A nanobody against a CBS-domain protein from Pyrobaculum

The target was a Pyrobaculum signal-transduction protein containing cAMP-binding and CBS domains, and the sequence used may represent only one part of it. All structures and binding verdicts here came from computation rather than experiment.

Target sequence: MKVKSLASTPAVTAPPETPIREIAAIMVRRRIGLVVLTRSEELVGVISERDIVRAVAQDIDMAKPAETIATRHVVTIDAEADIKEAVALFRRHNIRHLVVVNKGQIYGVLSIRDLVREKELLAGLEEYATVQADALWIVGD

Starting nanobody: DVQLQESGGGLVQAGGSLRLSCAASGSNVKFQGMGWWRQAPGKEREFVARINDLGFTSLADSVKGRFTISIDSAENTLALQMNRLKPEDTAVYYCFANDNKFYWGQGTQVTVSS

Folding the sequences together gives this model.
């Protein structure tokens, strides 16, 4: 299964100069847990809900630019990659989101929740297929 | 200032083989991923193959079993081994690499004659 089949697209982006408070407002309004910071289509960083919670705990001024608390090492994955690669990247980097790129452009975001939801759906489909196969074997036995 | 340079394109008969190479220069950038895209006349650029810094690979269905992608870490070069070439493989092949920025090579022509 390709990453592009599960990714949320388009990515929600903001300029790195955007106040932290405004990033939090975007997250609430759009019901998302990650905002991608871009300058001229270049990845500058990402801000997660966890980053904002940490900033609050550290008593950081919410009027400061988002880039001041952003995670600057942005882990990416190509839209044409297999989801097994996404699993490896989540584990290797101990992260919950990947920025998805396609044809040299920011395409979307893949979260670990997207993989868990798809795994649960596929497990349900596999269980249904197994039940049908077992019924055939029982009859044919 | 990163530059990608393709080499190894050319004219080959159907059933033949070519090996494309892509060298990165201009800085000591460690890429998260590298790959190959191709564009035939009058068509959109299409995915061919990619590899990431963990060694995961993906190939387009149309080239699986015929093409192999690899990185020569000693020379920091990307390679595409193309076997059993078909006329349908005729295209300009572009090297692609990324970190936070996205880089494209200028392309190399591959022509497969029947």
């Amino acid at each position: 299964m390709k990453v592009k089949s599960l990714a949320s697209t388009p990515a929600v982006t903001a300029p790195p100069e955007t106040p932290i408070r405004e990033i939090a407002a975007i997250m609430v309004r759009r019901r998302i847990g990650l905002v991608v910071l871009t300058r001229s289509e270049e990845l500058v960083g990402v801000i997660s809900e966890r980053d904002i919670v940490r900033a609050v705990a550290q008593d950081i001024d919410m009027a400061k630019p988002a880039e001041t608390i952003a995670t600057r090492h942005v882990v990416t994955i190509d839209a044409e990659a297999d989801i097994k690669e996404a699993v490896a990247l989540f584990r290797r980097h101990n992260i919950r989101h990947l920025v998805v790129v396609n044809k040299g452009q920011i395409y979307g975001v893949l979260s670990i929740r997207d993989l868990v939801r798809e795994k649960e759906l596929l497990a349900g489909l596999e269980e249904y297929a197994t039940v049908q196969a077992d019924a055939l074997w029982i009859v044919g036995d | 200032d990163v530059q990608l340079q393709e080499s190894g394109g050319g004219l080959v008969q159907a059933g033949g083989s070519l090996r494309l190479s892509c060298a990165a220069s201009g800085s000591n950038v460690k890429f998260q991923g590298m790959g190959w895209w191709r564009q035939a006349p009058g068509k959109e650029r299409e995915f061919v193959a990619r590899i990431n810094d963990l060694g995961f690979t993906s190939l387009a269905d149309s080239v699986k079993g015929r093409f192999t992608i690899s990185i020569d870490s000693a020379e920091n070069t990307l390679a595409l081994q193309m076997n059993r070439l078909k006329p349908e493989d005729t295209a300009v092949y572009y090297c692609f690499a990324n970190d936070n920025k996205f880089y494209w090579g200028q392309g190399t022509q591959v022509t497969v004659s029947s």

Residues are numbered sequentially along each chain, not by an antibody convention. In the starting model, the binder's CDR2 lay against a target helix. Its L54 and F56 covered the stretch formed by target E85, A88, L89 and R92, while its R50 and N52 met E85 through a salt bridge and a hydrogen bond. Binder Q32 in CDR1 and N98 in CDR3 both hydrogen-bonded to target T76 on a strand. Further along CDR3, N100 formed a backbone-to-backbone hydrogen bond with target L43, and F102 rested against target L43, V101, G104 and I106. The binder's framework residues W37, F47 and W104 leaned on the target loops bearing E80 and K103.

Each trial was compared with the template, meaning the best design up to that point, beginning with the starting nanobody.

Trial 1. The sequence containing L54F/F56L/N100Y was predicted to bind the target far more loosely. Binder L54 had lain against target A88, L89 and R92, F56 against E85 and A88, and N100 against L43. The substitutions exchanged aliphatic and aromatic side chains along the helix and replaced a small CDR3 amide with a large ring. No reliable bound arrangement emerged, so the new contacts were unknown and no single substitution could be blamed. The template was kept.

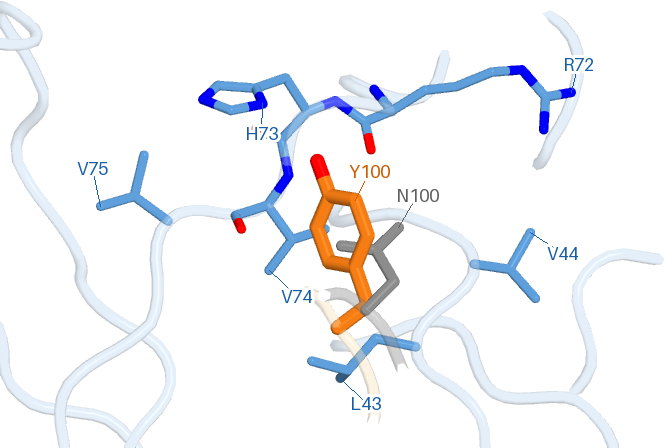
N100Y, with the variant laid onto the earlier design's pose near target L43, V44, R72 and V74; in the close-ups the old side chain is gray, the new one orange and the target's residues blue. In every panel, a dashed line is a polar contact in that particular model; the discussion ignores those that don't recur across predictions.

Trial 2. For F56Y/L59H/F102H, the direction of predicted binding was steeply downward. Binder L59 in CDR2 had made no lasting contact with the target, whereas F56 had covered the helix and F102 a largely nonpolar patch around target V101 and I106. Histidine is smaller and more polar than phenylalanine and may have suited that patch poorly. The variant could not be placed with confidence, however, and the effects could not be separated. None of the substitutions was retained.

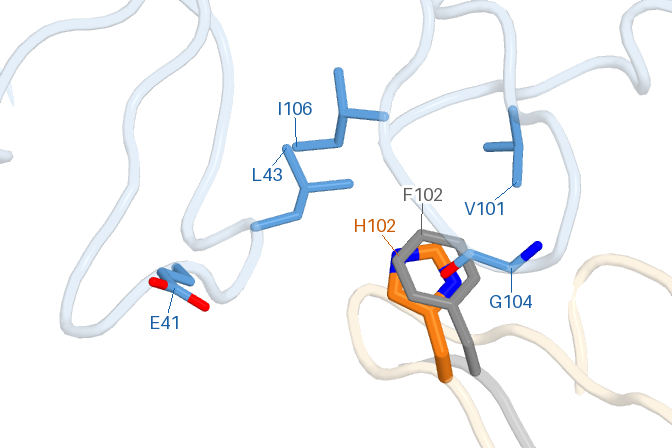
F102H beside target L43, V101, G104 and I106.

Trial 3. Looking at S58Y, the computed binding verdict was strongly unfavorable. Binder S58 in CDR2 had only grazed target E80, A81, D82 and E85, and with tyrosine there the model found no dependable docking. A light contact need not mean spare room: the serine probably sat where the acidic loop and the adjoining helix came too close to admit a ring. Serine stayed in the template.

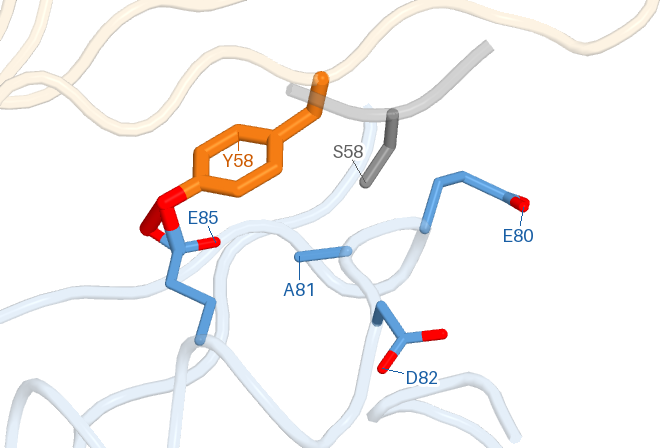
S58Y beside target E80, A81, D82 and E85.

Trial 4. Engineered into the template, L54D greatly loosened predicted binding. The binder's leucine had lain against target A88, L89 and R92, and the aspartate variant had no trustworthy pose. Although the nearby arginine might seem to invite an acid, its long side chain also offers a hydrocarbon surface, continuous here with those of alanine and leucine. Aspartate probably gave up that nonpolar fit and would have been costly to strip of water. Leucine was kept.

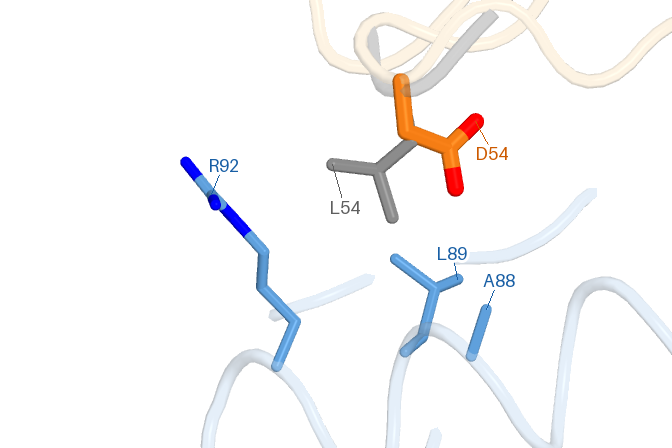
L54D, with the variant laid onto the earlier design's pose near target A88, L89 and R92.

Trial 5. With N100Y alone, the predicted affinity of the binder fell sharply. Binder N100 had nestled against target L43 and bonded to it through the backbone, but the tyrosine variant yielded no convincing complex. A bulky, rigid ring may have been unable to fit along this strand. The substitution was thus sufficient to cause a loss like that in trial 1, although this did not clear its two companions there. The template was unchanged.

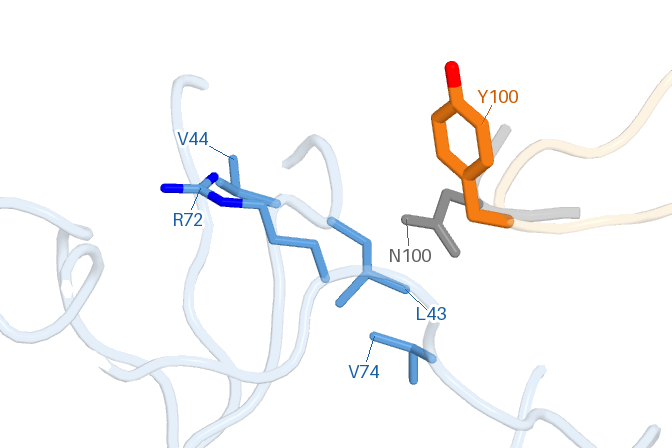
N100Y beside target L43, V44, R72 and V74.

Trial 6. The sequence containing D99N was predicted to bind more tightly. Binder D99 in CDR3 had only brushed target T76, and the asparagine brushed T76 and L43. Elsewhere, framework W104 gained a contact with target G104. These small changes did not readily explain the gain. Asparagine keeps the shape of aspartate without its charge, so one possibility was that a neutral residue was easier to hold near a site containing several acids. The variant became the template.

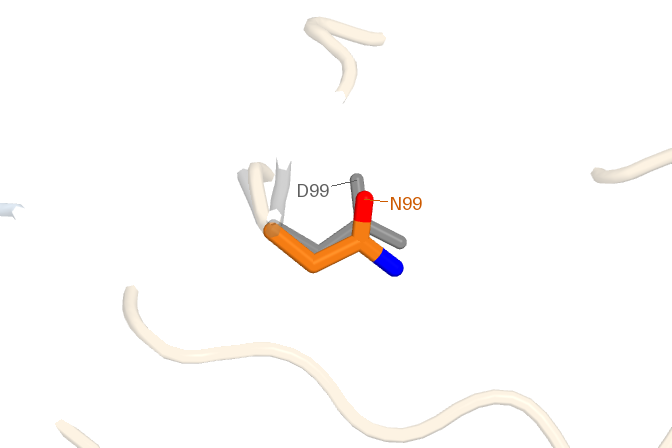
D99N, with no target residue near enough to be drawn.

Trial 7. For F96T/F102K, the direction of predicted binding was sharply downward. Both phenylalanines belonged to the binder's CDR3 and had lain against target G104, with F102 also reaching L43, V101 and I106. Glycine leaves its backbone exposed, so a flat ring can lie close upon it. A short threonine and a charged lysine probably could not supply the same cover, but no credible pose was obtained and their separate shares remained unknown. Both rings were retained.

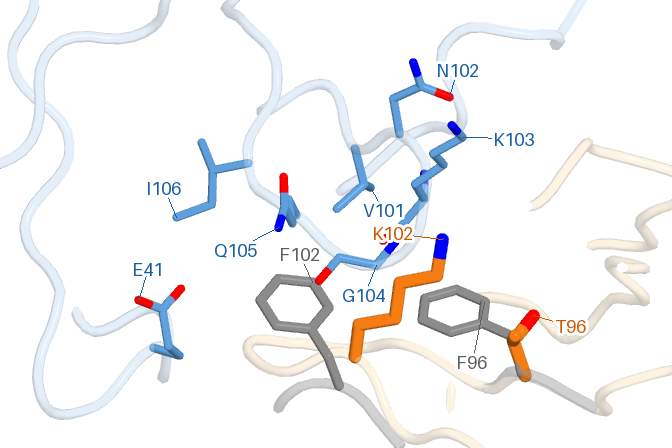
F96T/F102K, with the variant laid onto the earlier design's pose near target V101, K103, G104 and I106.

Trial 8. Looking at G33S, the computed binding verdict was favorable. Binder G33 in CDR1 had no regular partner on the target, whereas the serine hydrogen-bonded to target D78, and binder R50 gained a salt bridge to the same aspartate. CDR3 adjusted as well: N100 lost its backbone bond to target L43, K101 left E42, and F102 traded contact with L43 for contact with Q105. The improved pairing of the D78 carboxylate with a small donor and a positive charge apparently outweighed those losses. G33S was carried forward.

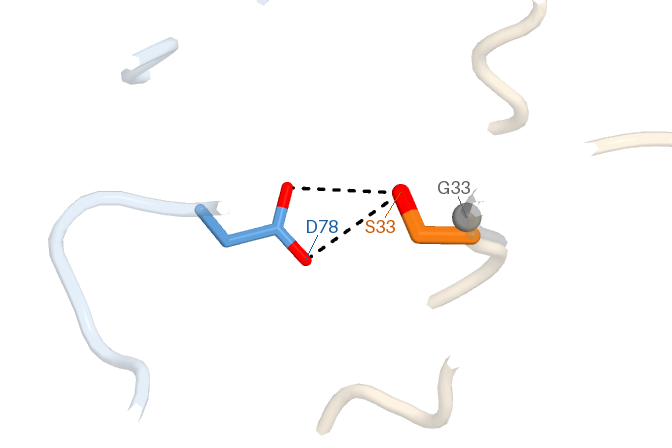
G33S beside target D78.

Trial 9. Engineered into the template, N52S/N100Q loosened predicted binding. Binder N52 had both packed against and hydrogen-bonded to target E85, which the shorter serine scarcely reached. Binder N100 had touched target L43 and bonded to the backbone of V74; the longer glutamine bonded to the backbones of L43, R72 and V74 and lay against L43 and V74. Binder F56 also gained contact with target K84. The weakened hold on E85 may have cost more than these additions returned, though neither substitution was tested alone. The pair was set aside.

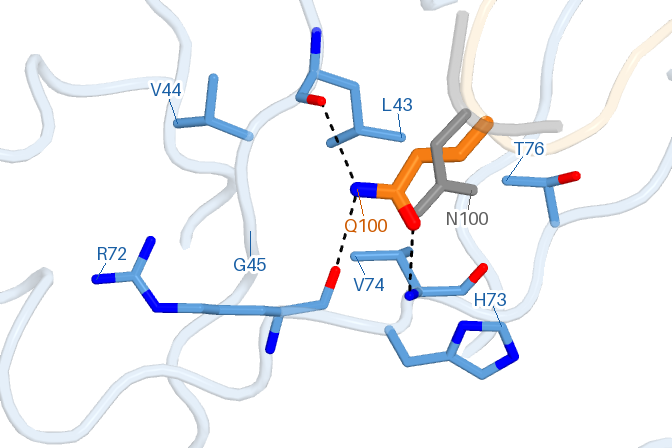
N100Q beside target L43, R72, H73 and V74.

Trial 10. With F102N, predicted affinity fell steeply. In this template, binder F102 had covered target V101, G104 and Q105, and the asparagine variant could not be docked reliably. This trial isolated the position, and it agreed with the losses seen when histidine or lysine was introduced there alongside other substitutions. The patch seemed to need a broad nonpolar face that a small amide could not offer. Phenylalanine remained.

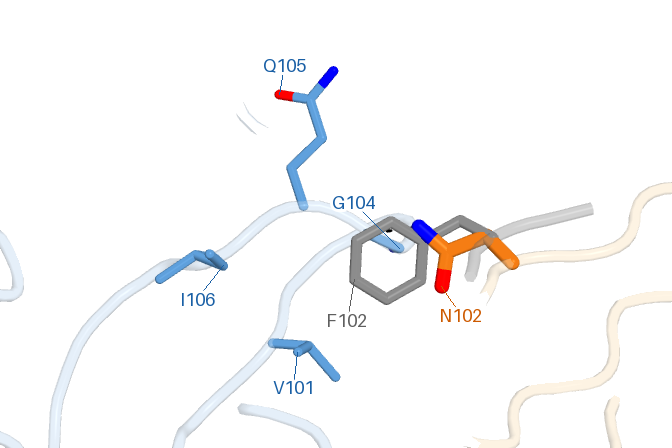
F102N beside target V101, G104, Q105 and I106.

Trial 11. The sequence containing F56Y/N100Q was predicted to bind more tightly. Binder Y56 lay against target E85 and A88 just as phenylalanine had. Binder Q100 again extended the asparagine's contacts, bonding to the backbones of target L43, R72 and V74 while resting on L43 and V74. A long, flexible amide suits exposed backbone because it can both donate and accept hydrogen bonds. That network, with the bond from N52 to target E85 left in place, was a plausible source of the gain, although the tyrosine may also have contributed. Both substitutions entered the template.

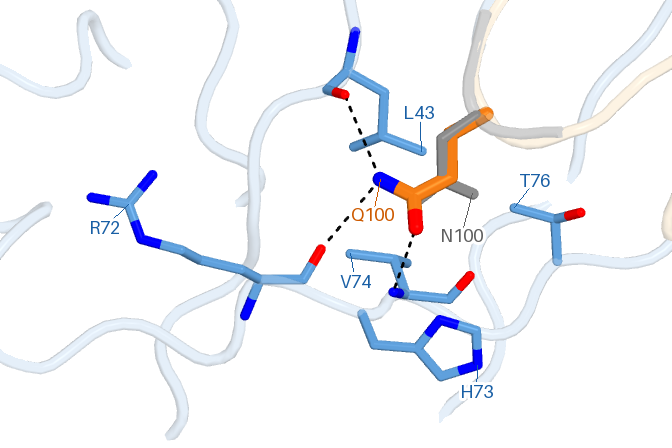
N100Q beside target L43, R72, V74 and T76.

Trial 12. For N52S/N99D, the direction of predicted binding was strongly downward. Binder S52 kept the hydrogen bond to target E85 but lost the asparagine's packing, and neither asparagine nor aspartate at binder position 99 held a persistent contact. The contacts therefore did little to explain so large a drop. Since N99D reversed the gainful substitution of trial 6, the restored negative charge was a reasonable suspect, though not an isolated one. The template stood.

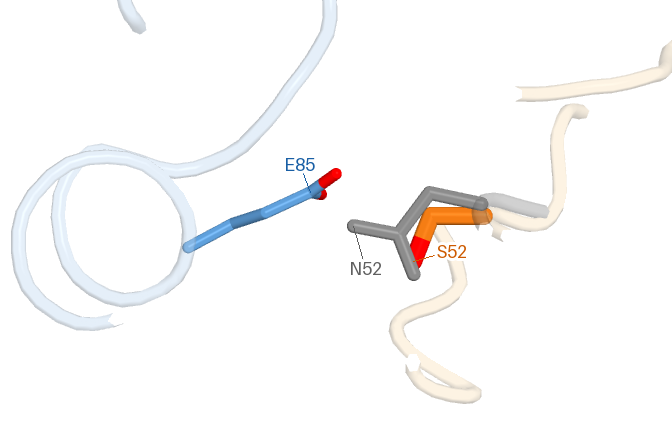
N52S beside target E85.

Trial 13. Looking at M34R/N52S/D53S, the computed binding verdict was favorable. Binder S52 again kept the bond to target E85 without the packing. Positions 34 in CDR1 and 53 in CDR2 had no consistent target contact before or after, so direct contacts did not account for the gain. Adding an arginine and removing an aspartate made the binder more positive, which may have suited target D78, E80 and E85, or the loops may have been subtly reshaped. N52S had now appeared in both gains and losses and could not be called helpful in itself. All three substitutions were carried forward.

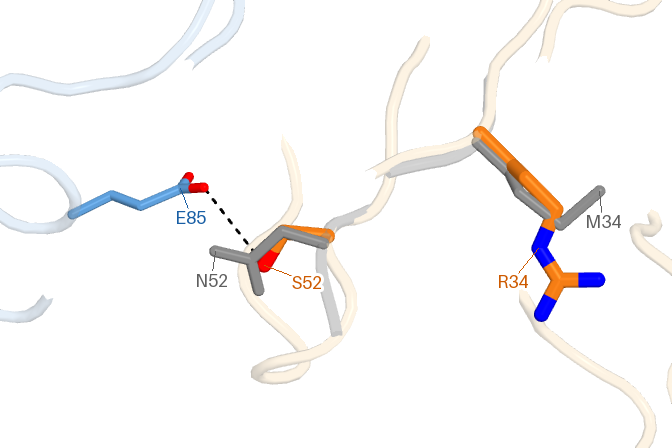
M34R/N52S, with target E85 drawn.

Trial 14. Engineered into the template, Y56F/N98E greatly loosened predicted binding. Binder F56 kept the tyrosine's contacts with target E85 and A88 and added K84. Binder N98 had hydrogen-bonded to target T76, but the glutamate lost that bond and brought a negative charge close to target D78. The links from binder S33 and R50 to D78 disappeared, as did the bond from S52 to E85. Because phenylalanine had served at position 56 in earlier templates, repulsion from E98 was the likelier cause. Neither substitution was kept.

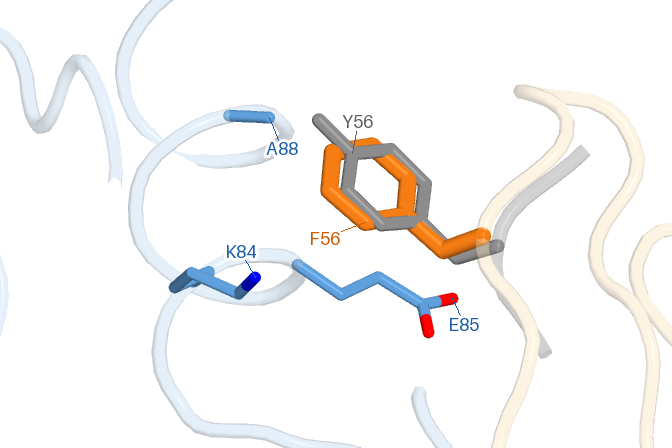
Y56F beside target K84, E85 and A88.

Trial 15. With Q100V/F102L, predicted affinity fell a long way, and no well-defined complex remained. Valine has no side-chain group able to replace the bonds from binder Q100 to the backbones of target L43, R72 and V74. Leucine kept position 102 nonpolar but lacked the flat ring that had covered target V101, G104 and Q105. Either change could have been responsible, so the trial did not establish whether leucine alone would be tolerated. The template was retained.

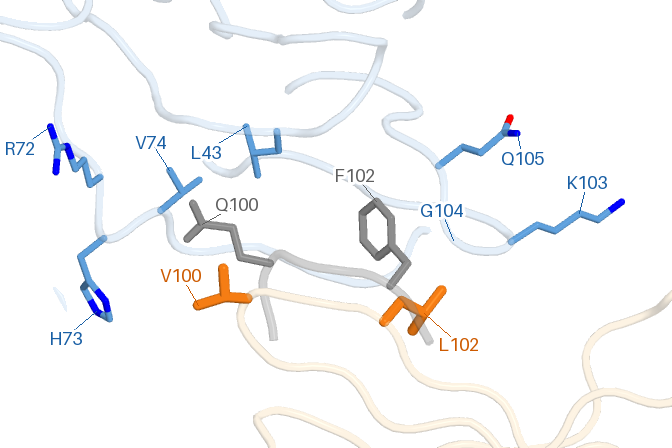
Q100V/F102L beside target L43, R72, V74, G104 and Q105.

The best design overall was that of trial 13, which differed from the start by G33S/M34R/N52S/D53S/F56Y/D99N/N100Q. It was predicted to bind far better than the starting nanobody, with a confidently modelled interface.

Final nanobody: DVQLQESGGGLVQAGGSLRLSCAASGSNVKFQSRGWWRQAPGKEREFVARISSLGYTSLADSVKGRFTISIDSAENTLALQMNRLKPEDTAVYYCFANNQKFYWGQGTQVTVSS

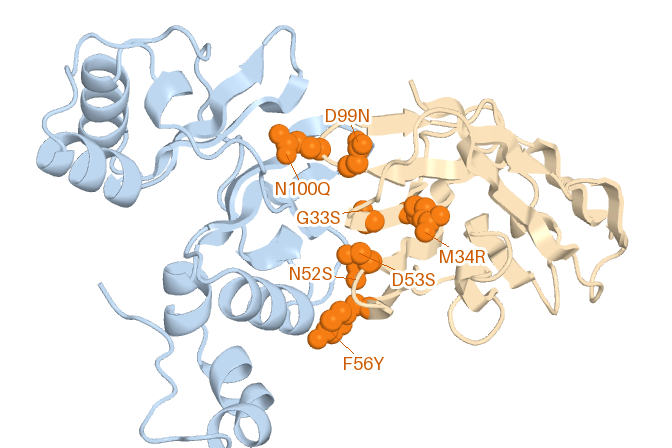
The whole final complex, with the target pale blue, the binder pale orange and the side chains that differ from the start shown as orange spheres.

The predictions favored a binder with hydrogen-bond donors and positive charge opposite the target's acids. Binder S33 and R50 served target D78, while R50 and a small polar residue at position 52 served E85. Neutral amides suited the neighboring strands and loop: binder Q32 and N98 bonded to target T76, and Q100 reached the backbones of L43, R72 and V74. In the final model, binder K101 also paired with target E42.

Around this polar center, the predictions favored leucine at binder position 54 against target L89 and R92, an aromatic ring at 56 over E85 and A88, and phenylalanine at 102 over V101, G104 and Q105. Binder F96 and framework W37, F47 and W104 supplied further packing. Position 58 was best left small, and its serine bonded to the backbone of target E80 in the final model. The predictions argued against tyrosine at binder positions 58 or 100, a polar replacement at 102, and an acid at 54, at 99 or, on less direct evidence, at 98.